Student: The site on this target, a helix-turn-helix transcriptional regulator from Novosphingobium, features an arginine that several binder side chains gather around. The binder is a minibinder of 91 residues.

Target sequence: MSLIEWRRQSMESKLIRATPALSPREHDVLMLCAKGNTDDGIAEALHISHSTVRFHMRNACTKLDAVNRRHAIYRACSLGCLGPEKH

Starting binder: SLRPAIEFGRILVRAMEAQRRRLAERLANASSPAERRKIFRDIRDAIEDDRSAIRIIESQSRANGGLAELDRQIAILKDVVRRLERLLAQQ

A model of the two together, with the target as the first chain:
Amino acid sequence: MSLIEWRRQSMESKLIRATPALSPREHDVLMLCAKGNTDDGIAEALHISHSTVRFHMRNACTKLDAVNRRHAIYRACSLGCLGPEKH
Amino acid sequence: SLRPAIEFGRILVRAMEAQRRRLAERLANASSPAERRKIFRDIRDAIEDDRSAIRIIESQSRANGGLAELDRQIAILKDVVRRLERLLAQQ
């Protein structure tokens, strides 16, 4: 296997296998955001502070390699990890 | 594949309309100037986030030579943003 083929396979593997390990809270925050809730609405629904919602959203964005929450939702859709079932 | 972009667009249509409705209801029910100022900040944040999301779908439509389903979603989403801008005009 050539170095070029190895690098191509490595890049493809990262794209295919990059299903991030979202915590249960990060998943819940992202799901509620995808349903159109504001940060205040998410905080109320999960019984956590507004700053805690932003903390989980920031971590979700980092794990999904996303620049904002809408991009994070797009990435999650692309990876098949956004849905009603919790992990 | 274009399936994730189409699915994202469907989620976004529902999410952005629900968000707009909730912000409009909060604004209608606001009881103090401080509460109104916070709601207007939330509307501005929503507009910024929603424009960012629309750019993602626009990029996917352009990359595929213009896809009718994505273009229809884009038109709907831009209308939602315009309605949010109308709420902001109540400042």
């Amino acid at each position: 296997m050539s170095l070029i083929e190895w690098r191509r396979q490595s890049m493809e593997s990262k794209l295919i296998r990059a299903t991030p390990a979202l915590s249960p809270r990060e998943h819940d925050v992202l799901m509620l955001c995808a349903k159109g809730n504001t940060d205040d609405g998410i905080a109320e629904a999960l019984h956590i502070s507004h700053s805690t919602v932003r903390f989980h959203m920031r971590n979700a964005c980092t794990k999904l390699d996303a620049v904002n929450r809408r991009h994070a939702i797009y990435r999650a859709c692309s990876l098949g990890c956004l849905g009603p079932e919790k992990h | 594949s274009l399936r994730p972009a189409i699915e994202f667009g469907r989620i976004l249509v529902r999410a952005m309309e629900a968000q707009r409705r909730r912000l409009a209801e909060r604004l209608a029910n606001a009881s103090s100037p401080a509460e109104r100022r916070k709601i207007f900040r939330d509307i501005r944040d929503a507009i910024e986030d929603d424009r960012s999301a629309i750019r993602i779908i626009e990029s996917q439509s352009r990359a595929n030579g213009g896809l009718a389903e994505l273009d229809r979603q884009i038109a709907i989403l831009k209308d939602v943003v315009r309605r949010l801008e109308r709420l902001l005009a109540q400042q």

How do they fit together?

Tutor: That arginine is the target's Arg70. Phe8, Leu12 and Gln19 reach it from the binder's first helix, and Asp50 and Ala53 from the second. Nearby, the binder's Phe8 and Ile56 rest against the target's Tyr74. All structures here are computed, and every change in binding is a prediction rather than a measurement. Each variant is compared with the incumbent, the best design so far.

Student: What does serine 52 to asparagine do, in the binder's second helix?

Tutor: It is expected to reduce affinity. Ser52 hydrogen-bonds to Asn68 in a target loop. Asparagine can also form hydrogen bonds, but its larger amide may not suit the spacing. The variant has no reliable pose, so that is only an inference.

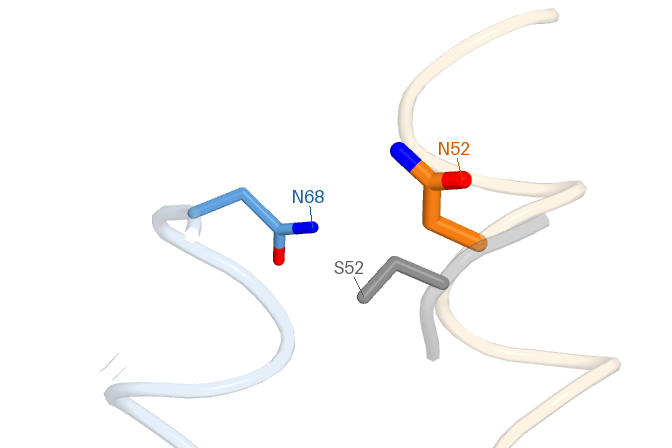
Serine 52 to asparagine beside Asn68, with the old side chain gray, the new one orange and the target's residues blue. Dashes in these pictures mark polar contacts in a single prediction; the text follows the consensus of the predictions, so the two can differ.

Student: And aspartate 49 to arginine, on the same helix?

Tutor: Predicted affinity is lower. Asp49 only grazes the target's Arg69 and Arg70. A third positive charge there could be repelled, though the modelled complex is too uncertain to confirm it.

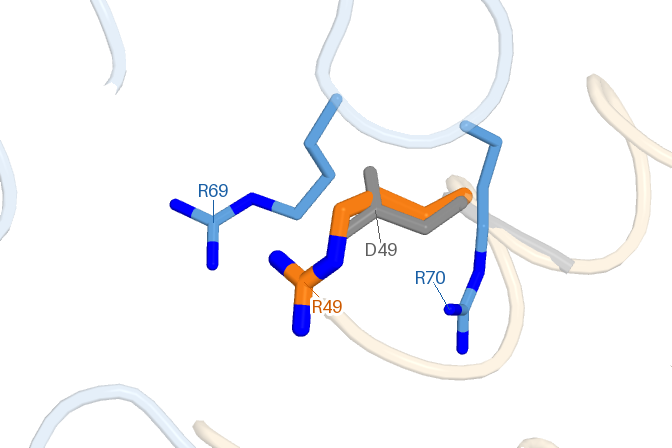
Aspartate 49 to arginine near the target's Arg69 and Arg70, with the variant laid onto the earlier design's pose.

Student: What about leucine 12 to tyrosine, in the first helix?

Tutor: The predicted effect is negative. Leu12 lies against the target's Arg70. Aromatic rings can stack on arginine, but this one may be too bulky for the space, and no trustworthy arrangement emerges.

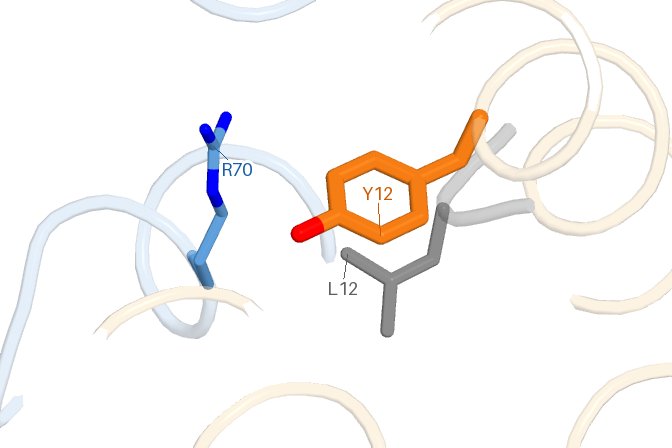
Leucine 12 to tyrosine next to the target's Arg70.

Student: How does glutamine 60 to tyrosine fare, in the second helix?

Tutor: This mutation is expected to reduce affinity. Gln60 just brushes the target's Tyr74. Two rings might in principle pack together, but the variant cannot be placed on the target with any certainty.

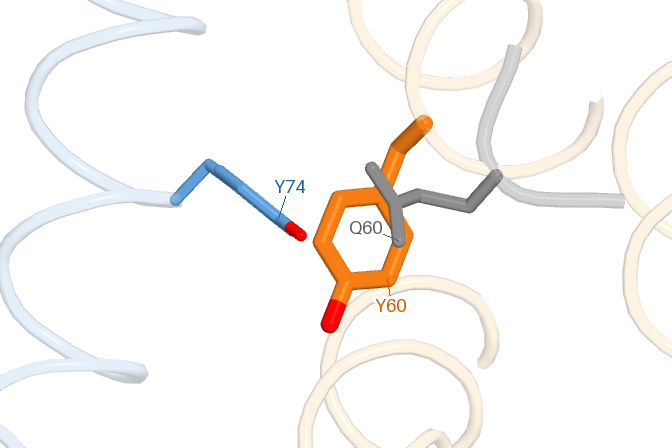
Glutamine 60 to tyrosine beside the target's Tyr74.

Student: And glutamine 60 to tryptophan?

Tutor: Predicted affinity falls here too. The larger ring offers more surface to the target's Tyr74, yet the binding mode is again unresolved.

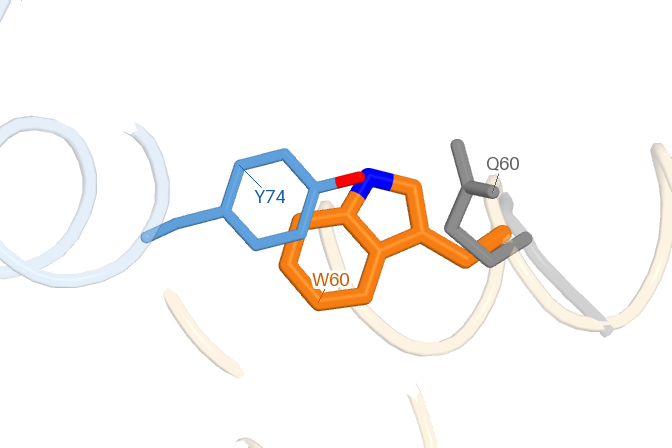
Glutamine 60 to tryptophan near the target's Tyr74, with the variant superimposed on the earlier design's pose.

Student: What about glutamine 60 to methionine?

Tutor: Its predicted effect is also negative, with no dependable pose. Methionine is flexible and close to glutamine in size, so bulk alone is an unlikely explanation. All three replacements are more hydrophobic and lack the amide, which suggests that this polar group suits the spot beside the target's Tyr74.

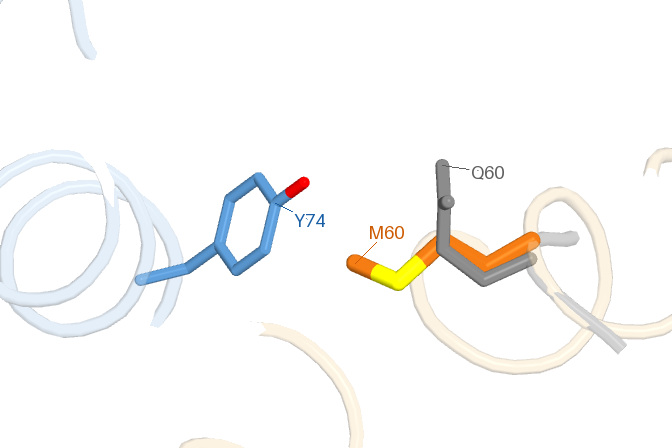
Glutamine 60 to methionine alongside the target's Tyr74.

Student: What happens with aspartate 50 to proline?

Tutor: Predicted affinity is lower. Asp50 forms a salt bridge with the target's Arg70. Proline removes that charge and, lacking a backbone NH, tends to disrupt helices. Either could matter, and the uncertain structure cannot separate them.

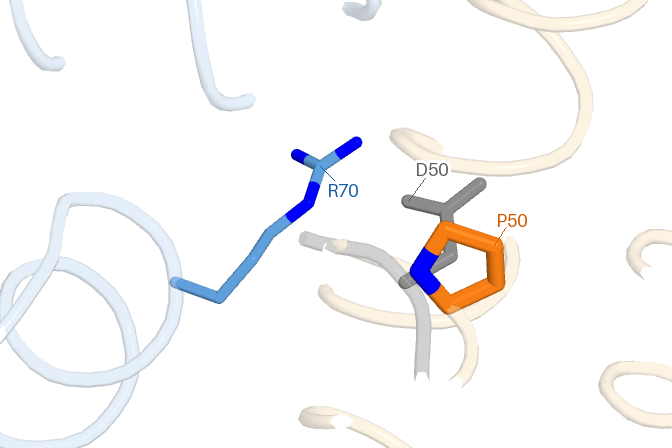
Aspartate 50 to proline by the target's Arg70, with the variant overlaid on the earlier design's pose.

Student: And aspartate 49 to asparagine?

Tutor: That is expected to reduce affinity. Asparagine keeps aspartate's short reach while giving up its attraction to the target's Arg69 and Arg70, perhaps with nothing in return. Its placement is doubtful, and the starting design remains the incumbent.

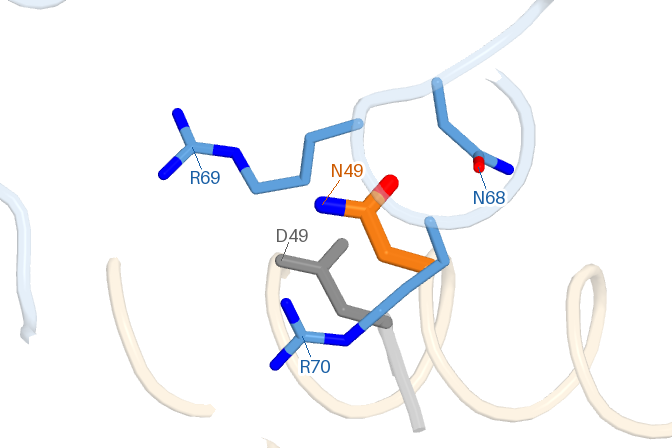
Aspartate 49 to asparagine near the target's Asn68, Arg69 and Arg70.

Student: What does arginine 26 to glutamate do, in the first helix?

Tutor: Predicted affinity is much higher, and this variant becomes the incumbent. Arg26 hardly reaches the target's Thr38, whereas Glu26 sits against it and hydrogen-bonds to it. Along the helix, the binder's Ala15 meets the target's Ala34, Gln19 makes a backbone-to-backbone hydrogen bond with the target's Gly36, and Arg22 leans on that glycine. The helix seems to settle better along this loop, even though Glu26 lies near another negative charge, the target's Asp40.

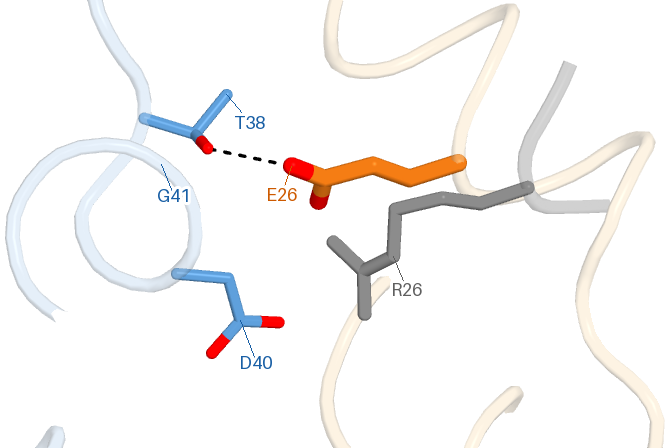
Arginine 26 to glutamate with the target's Thr38, Asp40 and Gly41.

Student: With Glu26 in place, what about leucine 12 to glutamate?

Tutor: It is expected to enhance affinity, so it is carried forward. In the incumbent, Leu12 has only a glancing contact with the target's Arg70, while Glu12 makes a salt bridge with it. An opposite charge plausibly serves this arginine better than leucine or tyrosine does. The binder's Phe8 and Ile11 also regain contact with the target's Arg70 and Ala34, respectively. Ala15 shifts from the target's Ala34 to Lys35, and Gln19 loses its hold on the target's Gly36.

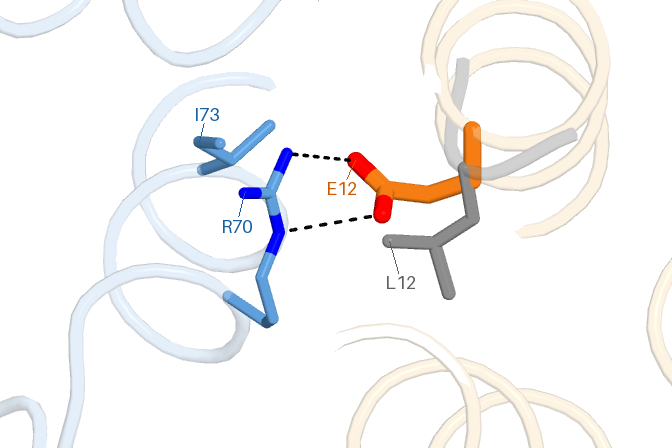
Leucine 12 to glutamate beside the target's Arg70 and Ile73.

Student: How about aspartate 49 to glutamine?

Tutor: The predicted effect is positive, giving a new incumbent with Glu26, Glu12 and Gln49. Going into this variant, Asp49 lies against the target's Arg70 and forms a salt bridge with it. Gln49 trades that for a hydrogen bond and rests on both Arg69 and Arg70, while the binder's Phe8 picks up the target's Cys77. Glutamine's extra methylene probably supplies reach that asparagine lacks, although asparagine was tried in the starting design, so the comparison is imperfect.

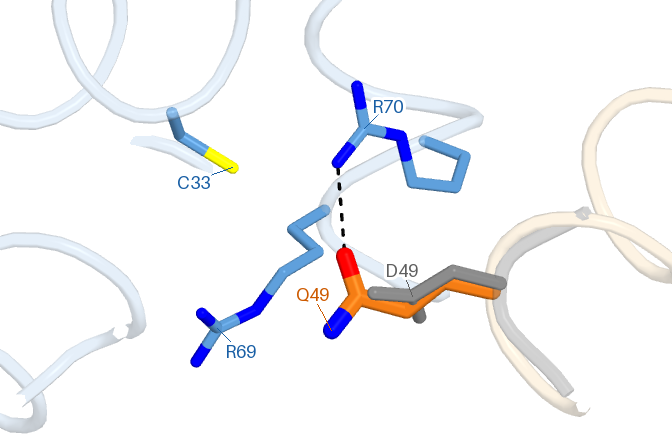
Aspartate 49 to glutamine with the target's Cys33, Arg69 and Arg70.

Student: What comes of isoleucine 11 to methionine, in the first helix?

Tutor: Predicted affinity drops. Ile11 sits on the target's Ala34, but Met11 contacts Cys77 instead. The binder's Glu7 and Phe8 both lose that cysteine, and Phe8 loses the target's Arg70 too. The longer side chain may displace its neighbours, and a hydrogen bond gained from the binder's Gln19 to the target's Gly36 backbone apparently does not compensate.

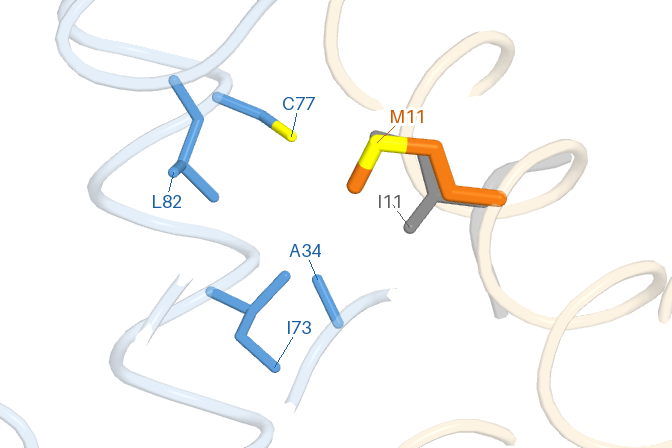
Isoleucine 11 to methionine among the target's Ala34, Ile73, Cys77 and Leu82.

Student: And alanine 53 to threonine, in the second helix?

Tutor: This one is expected to reduce affinity sharply. Ala53 makes only faint contact with the target's Arg70, but that need not mean there is room to spare. Threonine's branched side chain could crowd the arginine, and it is less suited to helices. With no credible pose, both remain conjecture.

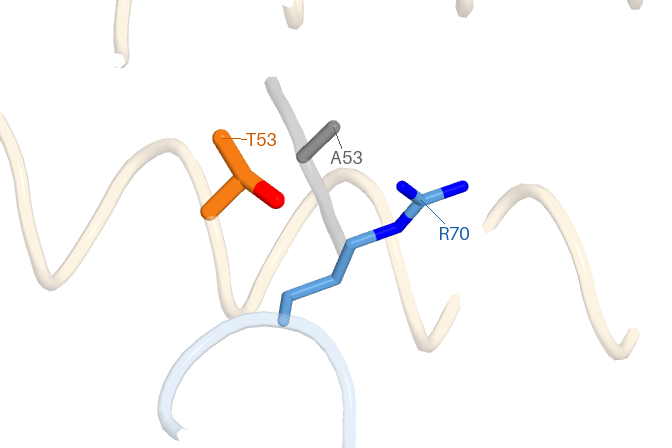
Alanine 53 to threonine next to the target's Arg70.

Student: What about glutamine 49 to glutamate?

Tutor: The predicted effect is negative, so Gln49 stays. Glu49 keeps the contacts with the target's Arg69 and Arg70 and turns the hydrogen bond into a salt bridge, while the binder's Phe8 loses the target's Cys77. The local contacts do not readily explain the result. Possibly Arg70, already paired with the binder's Glu12, gains little from another acid. That would fit glutamine outdoing both aspartate and glutamate once Glu12 is present.

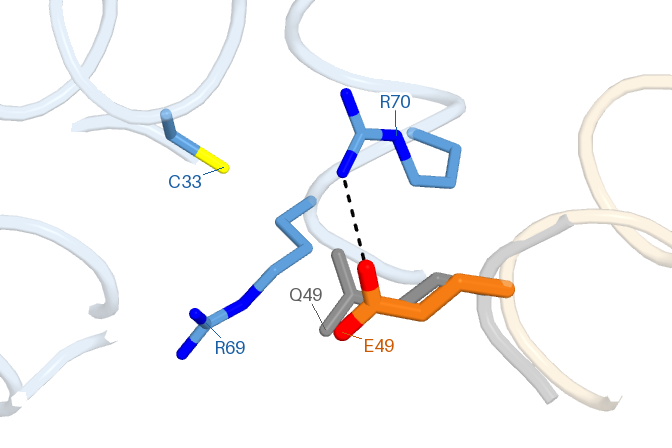
Glutamine 49 to glutamate near the target's Cys33, Arg69 and Arg70.

Student: How does alanine 15 to valine turn out, in the first helix?

Tutor: Predicted affinity is far lower. Ala15 rests on the target's Lys35, whereas Val15 meets Gly36. The binder's Pro4, Ile11 and Glu12 gain packing against the target's Cys77, Ile73 and Arg70, respectively, and the binder's Asp42 is no longer close to the like-charged Asp40 of the target. However, Phe8 loses the target's Cys77, and the binder's Lys38 loses its salt bridge with Asp40. Such scattered changes suggest that the extra bulk shifts the whole binder.

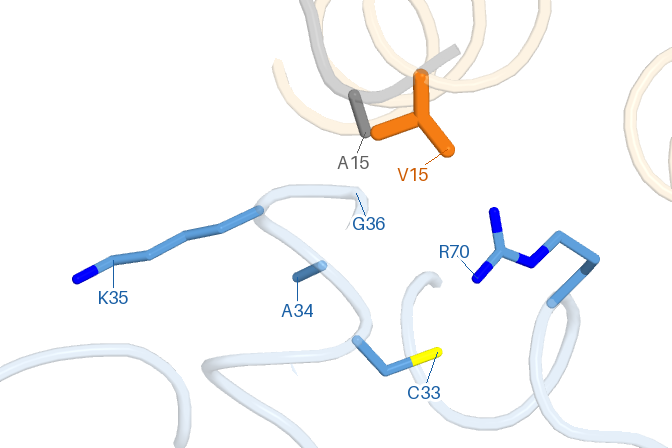
Alanine 15 to valine with the target's Cys33, Ala34, Lys35, Gly36 and Arg70.

Student: And alanine 15 to aspartate?

Tutor: Here too the predicted effect is strongly negative. An acid might seem a match for the target's Lys35, but no convincing complex results. Valine and aspartate are both larger than alanine and less favorable in a helix, so this position probably needs to stay small and helix-friendly.

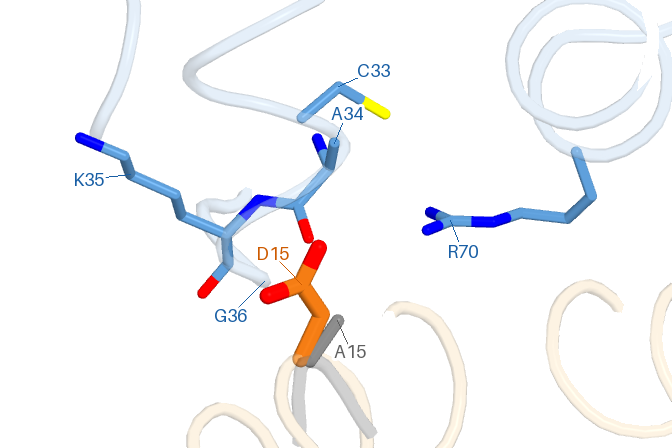
Alanine 15 to aspartate near the target's Cys33, Ala34, Lys35, Gly36 and Arg70, with the variant laid onto the earlier design's pose.

Student: What does arginine 22 to phenylalanine do?

Tutor: Predicted affinity is essentially unchanged, and the incumbent stands. Arg22 hydrogen-bonds to the backbone of the target's Gly36, while Phe22 merely skims Thr38. The binder's Gln19 gains a hydrogen bond to that same backbone, which may offset the loss.

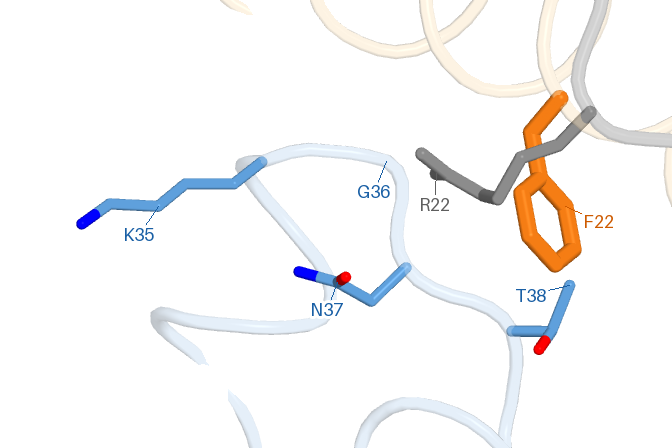
Arginine 22 to phenylalanine beside the target's Lys35, Gly36, Asn37 and Thr38.

Student: Which design is best overall?

Tutor: The one combining arginine 26 to glutamate, leucine 12 to glutamate and aspartate 49 to glutamine. Its predicted affinity is far higher than the starting design's, and its interface is modelled with confidence. Neither Glu26 nor Asp50 is among its main contacts, so the early hydrogen bond to the target's Thr38 may not be the whole explanation for Glu26's benefit.

Final binder: SLRPAIEFGRIEVRAMEAQRRRLAEELANASSPAERRKIFRDIRDAIEQDRSAIRIIESQSRANGGLAELDRQIAILKDVVRRLERLLAQQ

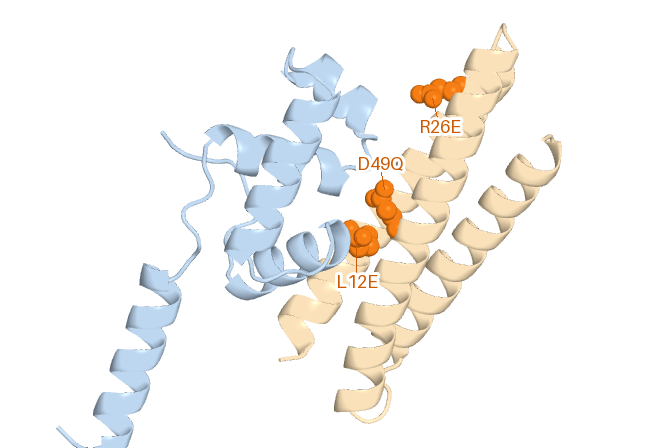
The whole final complex, with the target pale blue, the binder pale orange and the side chains that differ from the start as orange spheres.

Student: So what does this target want from a binder?

Tutor: The predictions favor surrounding the target's Arg70 with complementary partners: an acid at binder position 12, a long neutral amide at 49, and a small hydroxyl at 52 that also bonds to the target's Asn68.

Hydrophobic packing comes from the binder's Phe8 on the target's Arg70, Ile73, Tyr74 and Cys77, from Ile11 on Ala34, and from Ile56 on His71 and Tyr74. At the edges, the binder's Gln60 hydrogen-bonds to Tyr74 and its Lys38 pairs with the target's Asp40. Glutamate is preferred to arginine at binder position 26, while 22 tolerates phenylalanine.

The predictions argue against enlarging the binder's Ala15, Ser52 or Ala53, and against methionine at 11, tyrosine at 12, arginine or asparagine at 49, proline at 50 and hydrophobic replacements at 60. With Glu12 present, they also disfavor an acid at 49, even one that forms a salt bridge.